# Reshaping a nanobody against a MarR family protein

The target is a MarR family protein from Planctomycetota. The binding site lies on its helices, among residues 44 to 64 and 123 to 142.

Target sequence: MSTTNKQPQLIRAFLDSIVTTFQRMRNVGEQLHEDTGISPAMRLIMRVIHEMGPMTVPQIAREKPVSRQVIQKQVKSLIDKGYIEQKANPAHNTSQLLDLTDFGRSELSAMNKRESDIFENIDLVVTEEELMKTIEVIQKVEQHLGSRDWKEFVNQIGAANSQSQNT

Starting nanobody: EVQLVESGGGLVQAGGSLRLSCAASGFTLEGNIPTWYRQAPGKEREWVAAIISPTKLSYADSVKGRFTISRDNSKNTVYLQMNSLKPEDTAVYYCNVLKLGEGFSARMYWGQGTQVTVSS

This is the structural model for those sequences.
């Protein structure tokens, strides 16, 4: 007998609910910051640089579970719009450091304030206890899905399905 | 390294008081969200009280009016003052901090727990 009895439909419903919630939040952010031309993905890059200081593209990619190609595309758009700039990297002559411009810092601050104004006036129809529990659950799942053991398990299932073997 | 260390638990008679402390190291409590949880034997861990922001405290219905959460940022410590204790308050009490701004993925950190036993 399994020590846990989690139904696959319940797991799928949980993950689908996360995807839908993310999509709605993304749409709110696009409406709220529409004049900036900054997508949620681009803003995420700006926040990472703001919090951690000047960074290379590979360093940004290590902080977020998105591909390096996605990061490079968003960085190019941010540079073109004047929100971030490239600086020489004295530690690595083949990689450029990315930093916020003064304009980028000012716009990030304004975006943060607009979001704070919304959150101070929102009724999410859930309790703070419910929010804390949800955060705990999501983080457990996120940590598992990012683990080496999970990636190896998924690779084993892929190999078994190609060979139709039971191991 | 982030660590949370609870203290102040013990045995107390019903109607009595205890003050729990949770000392944080490896990060600054200010700007983050400390929470007390408790777990009685054979039960699920339950949320007790949280400092949501400098101006907002939140309590479980079962402890409102009896428990007070507070923080001393100069000592990097969060407290739970427990008054009018009842036998049903008997549990291991855990300190938790939701650390914000960790690469846009908030992280929960947990202490080891401190036992509170309320005798009738």
């Amino acid at each position: 007998m399994s020590t846990t009895n989690k139904q696959p439909q319940l797991i799928r419903a949980f993950l689908d609910s996360i995807v839908t919630t993310f999509q709605r939040m993304r749409n709110v952010g696009e409406q709220l910051h529409e004049d900036t031309g900054i997508s949620p993905a681009m803003r995420l890059i700006m926040r990472v640089i703001h919090e951690m200081g000047p960074m290379t593209v590979p360093q940004i990619a290590r902080e977020k579970p998105v591909s390096r190609q996605v990061i490079q595309k968003q960085v190019k758009s941010l540079i073109d719009k004047g929100y971030i700039e490239q600086k020489a990297n004295p530690a690595h002559n083949t990689s450029q450091l990315l930093d916020l411009t003064d304009f980028g810092r000012s716009e990030l601050s304004a975006m943060n304030k607009r979001e704070s104004d919304i959150f101070e006036n929102i009724d999410l129809v859930v309790t703070e206890e419910e929010l804390m529990k949800t955060i705990e659950v999501i983080q457990k799942v996120e940590q598992h899905l990012g683990s080496r053991d999970w990636k190896e398990f998924v690779n084993q299932i892929g190999a078994a399905n190609s060979q139709s073997q039971n191991t | 390294e982030v660590q949370l260390v609870e203290s102040g638990g013990g045995l107390v008679q019903a109607g009595g008081s205890l003050r729990l402390s949770c000392a944080a190291s490896g990060f600054t409590l200010e700007g983050n969200i400390p929470t007390w949880y408790r777990q009685a034997p054979g039960k699920e861990r339950e949320w007790v009280a949280a400092i949501i922001s400098p101006t907002k405290l939140s309590y479980a219905d079962s402890v409102k009016g009896r428990f007070t959460i507070s923080r001393d940022n100069s000592k990097n410590t969060v407290y739970l003052q427990m008054n009018s204790l009842k036998p049903e308050d008997t549990a291991v009490y855990y300190c938790n901090v939701l650390k914000l701004g960790e690469g846009f993925s908030a992280r929960m950190y947990w202490g080891q727990g401190t036992q509170v036993t309320v005798s009738s």

Numbering runs sequentially along each chain, with no antibody scheme. Replacements are always in the binder, and the partners they touch belong to the target. Every structure and effect here comes from comparing predictions, not from measurement. Each variant is built on and judged against the incumbent, the best design so far.

## T35->V/G101->R/F104->L

T35 in CDR1 grazes M132, while in CDR3 G101 grazes E51 and F104 rests on L44, V48 and K64. What do these replacements do?

They are expected to enhance affinity, and the variant becomes the incumbent. R101 forms a salt bridge with E51, L104 packs against L44, R47 and V48, and the binder's framework W47 gains E128 and M132. The new charge pair plausibly helps, though no replacement is tested alone.

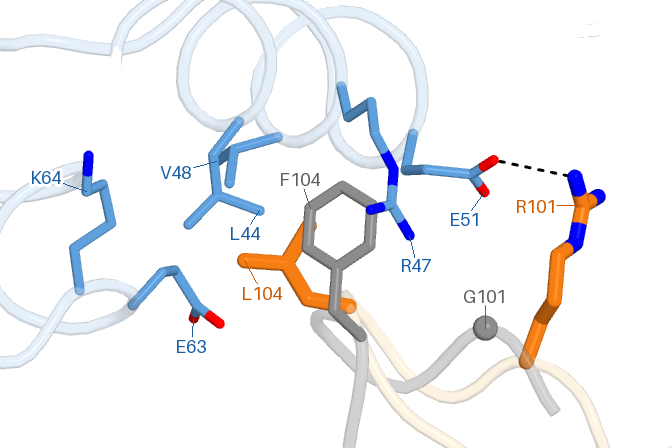
F104->L and G101->R near target L44, R47, V48 and E51, with old side chains gray, new ones orange and target residues blue. Only one of the repeated predictions is pictured each time, with dashes for its possible hydrogen bonds; the description keeps to bonds found in a majority of the models.

## V35->I/I52->F/L104->F

V35 skims M132, I52 in CDR2 leans on E128, and L104 meets L44, R47 and V48. How do larger hydrophobic side chains fare?

They are predicted to impair binding. I35 and F52 both reach M132, and F104 trades R47 for E63 and K64, but the binder's L98 loses M132 and its W47 loses E128. The added bulk may displace existing packing.

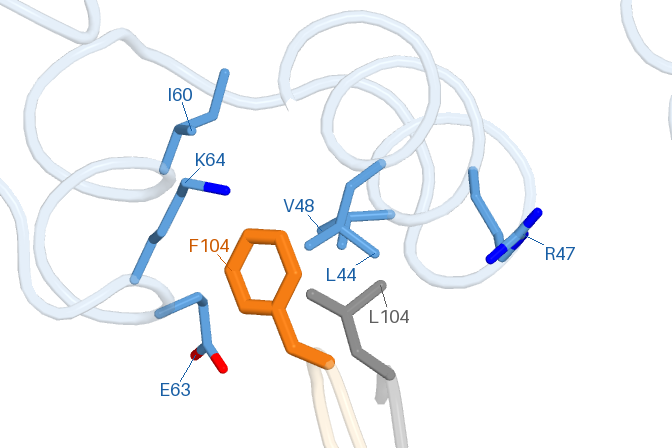
L104->F near target L44, V48, E63 and K64.

## I52->M/R101->S/L104->R

I52 touches E128, R101 pairs with E51, and L104 lies on L44, R47 and V48. What if the arginine moves along CDR3?

Predicted affinity is about the same, so the incumbent stays. The binder's new methionine keeps E128. S101 hardly reaches E51, but R104 bridges to E51 and E63, perhaps making up for the lost charge pair.

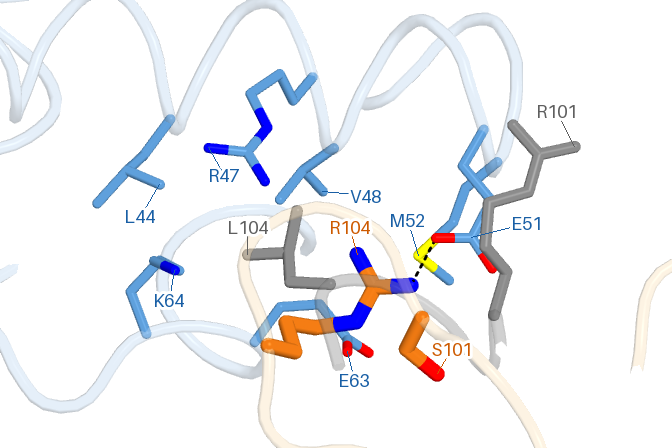
L104->R and R101->S near target E51, M52 and E63.

## P34->S/S58->D/R107->I

P34 in CDR1 and S58 in CDR2 have no lasting contacts, and R107 in CDR3 only brushes Q139 and Q143. Can such peripheral positions matter?

This variant is more likely to bind, by the model, and takes over as incumbent. The new residues explain little, and D58 even sits near the like-charged E128. The gain may be indirect: the binder's I33 now packs on M132 and its E102 forms a salt bridge with R47, although its M108 leaves M132 and I135.

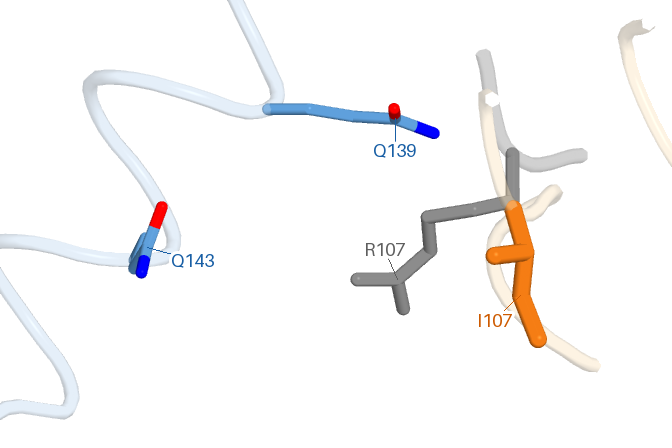
R107->I near target Q139 and Q143.

## R101->E/E102->R/A106->M

R101 lies against E51. E102 pairs with R47 and hydrogen-bonds to N112 and, through backbone, E51. A106 has a backbone hydrogen bond to Q139. What follows when the neighboring charges swap?

The variant is expected to reduce affinity sharply. M106 keeps the backbone bond, but E101 has no stable partner, R102 merely grazes target M52, and L104 loses its packing. Each new charge probably faces a like charge on the target.

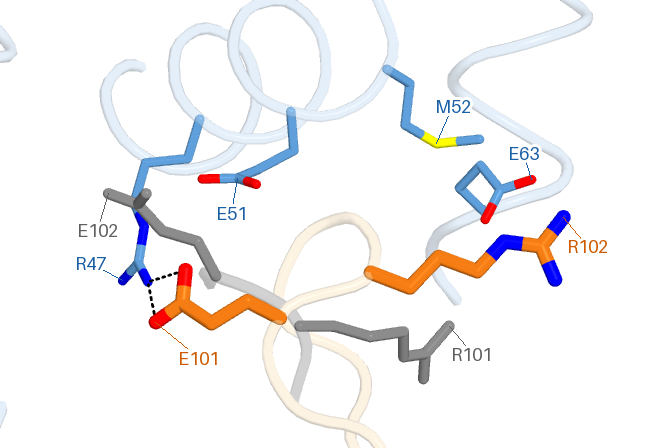
E102->R and R101->E near target R47 and E51, with the old binder laid onto the new pose.

## L98->I/R101->E/L104->F

In CDR3, L98 sits on M132 and I135, R101 on E51, and L104 now on V48, M52 and E63. How does this combination fare?

It is far less likely to bind, by the model, which finds no reliable placement for it. Contacts therefore cannot explain the result, though an acid near E51 is again a suspect.

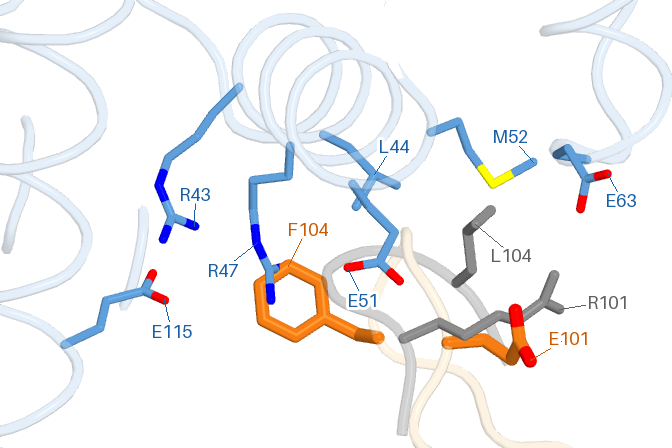
L104->F and R101->E near target R47, E51 and E63, with the variant laid onto the earlier design's pose.

## I33->H/V35->I/I107->N

I33 packs against M132, V35 skims it, and I107 brushes Q139. Is there room for more polarity here?

The replacements are predicted to impair binding severely, and the binder's position becomes uncertain. Histidine may suit the greasy M132 poorly, but the cause is unresolved.

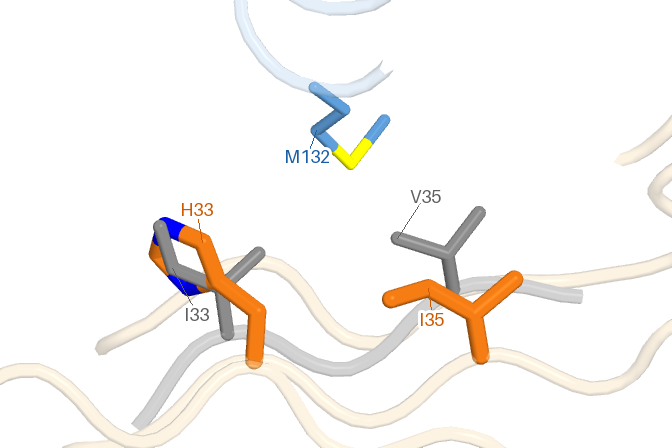
V35->I and I33->H near target M132.

## V35->A/E102->Y/S105->Q

V35 grazes M132, E102 engages R47, E51 and N112, and S105 hydrogen-bonds to E142. What does this trio do?

Expected affinity falls steeply. Q105 packs on Q139 and E142, but Y102 only skims R47 and E51, and the binder's W47 and L98 both leave M132. Losing the salt bridge is a likely contributor.

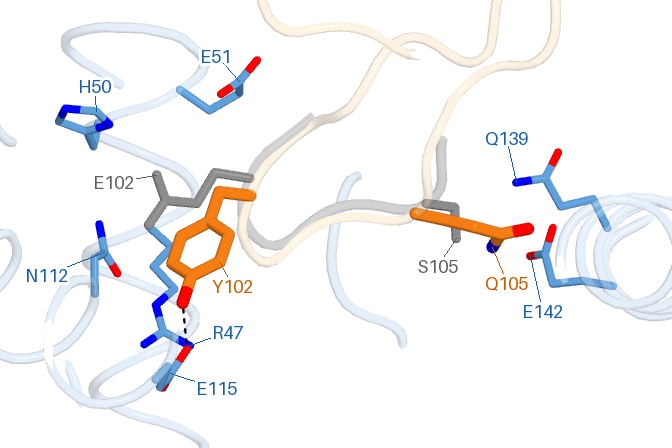
E102->Y and S105->Q near target R47, E51, Q139 and E142.

## R101->M/G103->Q/L104->K

R101 touches E51, G103 lightly meets L44, R47 and V48, and L104 covers V48, M52 and E63. What comes of remodelling this stretch?

The variant is less likely to bind, by the model. Q103 packs on R47 and gains a backbone hydrogen bond to K64, but M101 and K104 find no steady partners, and E102 loses its bonds to E51 and N112. Those losses seem to outweigh the gains.

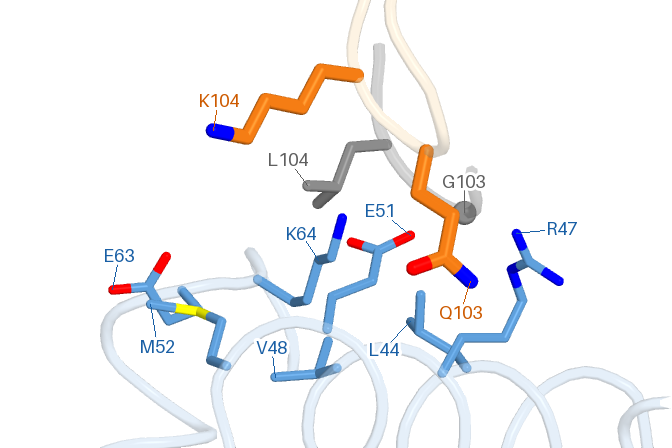
G103->Q and L104->K near target R47, V48, E63 and K64.

## L98->V/R101->N/G103->Q

L98 rests on M132 and I135, R101 on E51, and G103 lies lightly beside R47. How are these replacements received?

They are expected to reduce affinity greatly, and no dependable pose emerges. Valine may be too short for the hydrophobic patch, though the other replacements could equally be responsible.

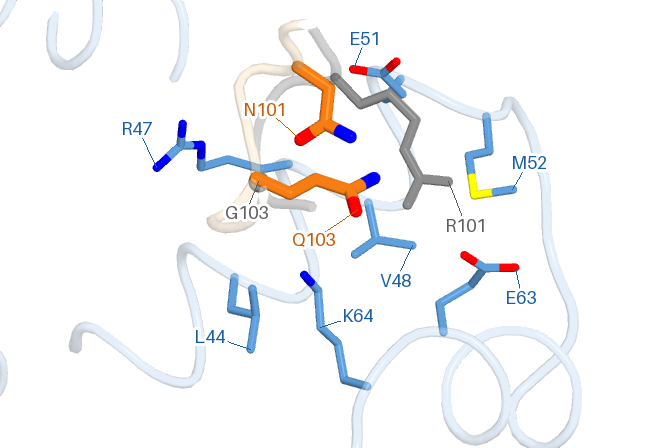
G103->Q and R101->N near target R47, V48 and E51.

## K56->R/L100->E/L104->F

K56 in CDR2 pairs with E128, L100 grazes E51, and L104 packs on V48, M52 and E63. Does the prediction shift?

Binding is predicted to be strongly impaired, with no trustworthy pose to inspect. Arginine preserves the charge at 56, so suspicion falls more on the acid near E51 and the ring at 104.

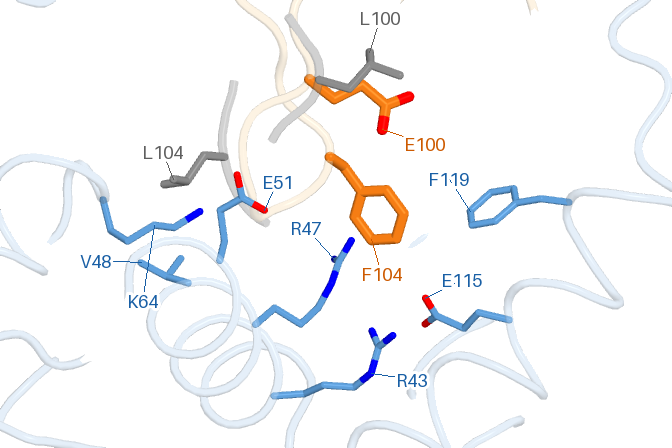
L104->F and L100->E near target R47, V48 and E51, with the variant laid onto the earlier design's pose.

## L100->K/E102->Q/L104->Y

L100 skims E51, E102 pairs with R47, and L104 lies on V48, M52 and E63. What does a more positive loop do?

The variant is much less likely to bind, by the model. K100 finds no lasting contact, Q102 touches only E51, and Y104 shifts to E63 and K64. Glutamine resembles glutamate in shape but cannot form its salt bridge, which suggests that charge matters here.

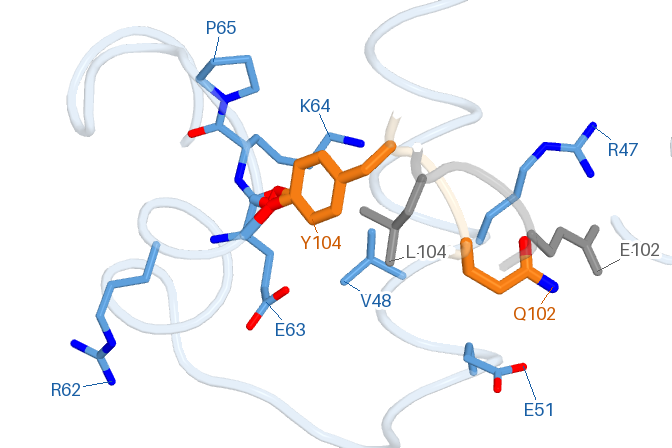
L104->Y and E102->Q near target R47, E51, E63 and K64.

## L100->I/E102->D/S105->T

L100 brushes E51, E102 engages R47, E51 and N112, and S105 bonds to E142. Do conservative replacements register?

They are predicted to improve binding, giving a new incumbent. D102 loses N112 but keeps the R47 salt bridge and E51 backbone bond, and now packs on E51 too. T105 trades E142 for Q139, while I100 still only brushes E51. The shorter acid may fit more snugly, although the credit cannot be divided.

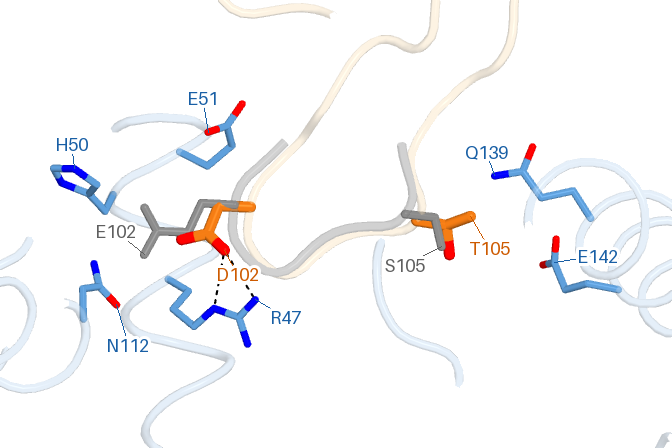
E102->D and S105->T near target R47, E51, Q139 and E142.

## I33->V/I52->Y/D102->G

I33 now grazes M132, I52 leans on E128, and D102 holds R47 and E51. What results from replacing them together?

The variant is expected to reduce affinity markedly. V33 packs on M132 and Y52 on E128, but G102 scarcely meets R47 or E51, and the binder's W47 loses M132. The missing acid is again the likeliest cause.

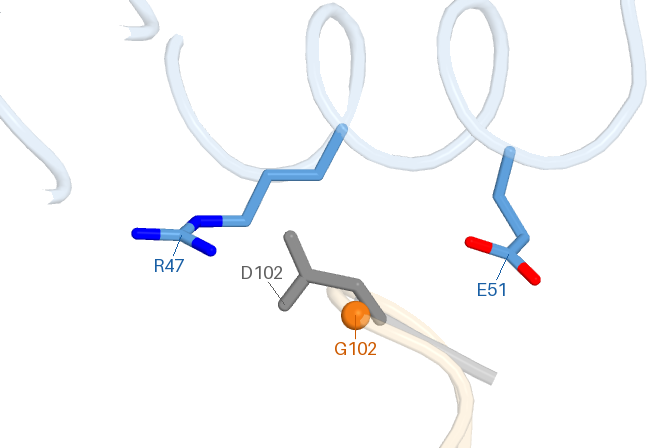
D102->G near target R47 and E51.

## R101->W/L104->Y/M108->Q

R101 packs on E51 and now pairs with E63, L104 covers V48, M52 and E63, and M108 touches E136. How do two aromatics and an amide fare?

They are predicted to impair binding heavily, and the model cannot place the binder with confidence. Lost charge pairing and crowding are both possible reasons.

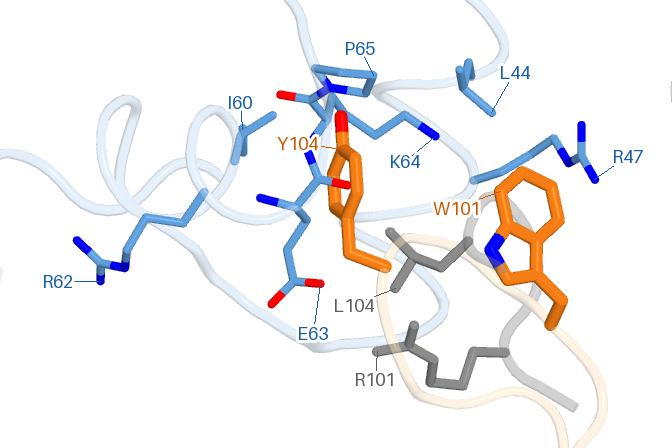
L104->Y and R101->W near target R47, E63 and K64, with the variant laid onto the earlier design's pose.

## What the target wants

The best design carries T35->V/G101->R/F104->L, P34->S/S58->D/R107->I and L100->I/E102->D/S105->T. Its interface is confidently modelled, and it is far more likely to bind than the start, by the model.

Best design: EVQLVESGGGLVQAGGSLRLSCAASGFTLEGNISVWYRQAPGKEREWVAAIISPTKLDYADSVKGRFTISRDNSKNTVYLQMNSLKPEDTAVYYCNVLKIRDGLTAIMYWGQGTQVTVSS

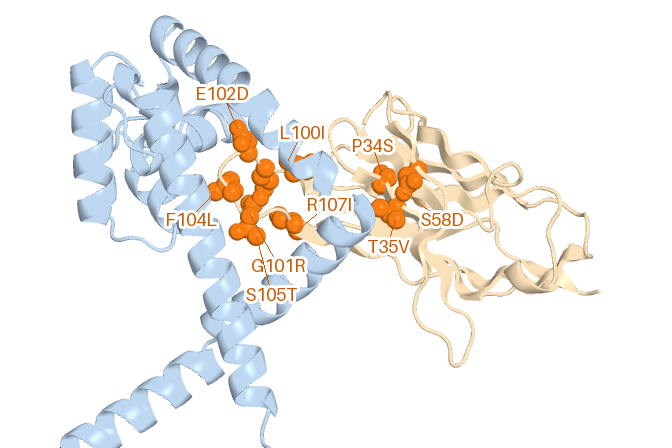
The whole final complex, with the target pale blue, the binder pale orange and side chains that differ from the start as orange spheres.

The predictions favor a CDR3 that complements the target's charges: an acid at 102 facing R47, and an arginine within reach of E51 and E63, here at 101. They favor leucine at 104 against V48 and M52, though arginine there is tolerated alongside serine at 101.

On the site's other side, the modelled interface uses the binder's hydrophobic W47, I52 and L98 against the surface from E128 to I135. Its basic K56 pairs with D123 and E128, and its R45 with E136, while T105 and the backbone of A106 meet Q139.

The predictions disfavor removing the acid at 102, adding one at 100 or 101, placing an aromatic ring at 104, or putting a beta-branched residue at 98. Because replacements always come in groups, these are patterns across variants rather than isolated effects.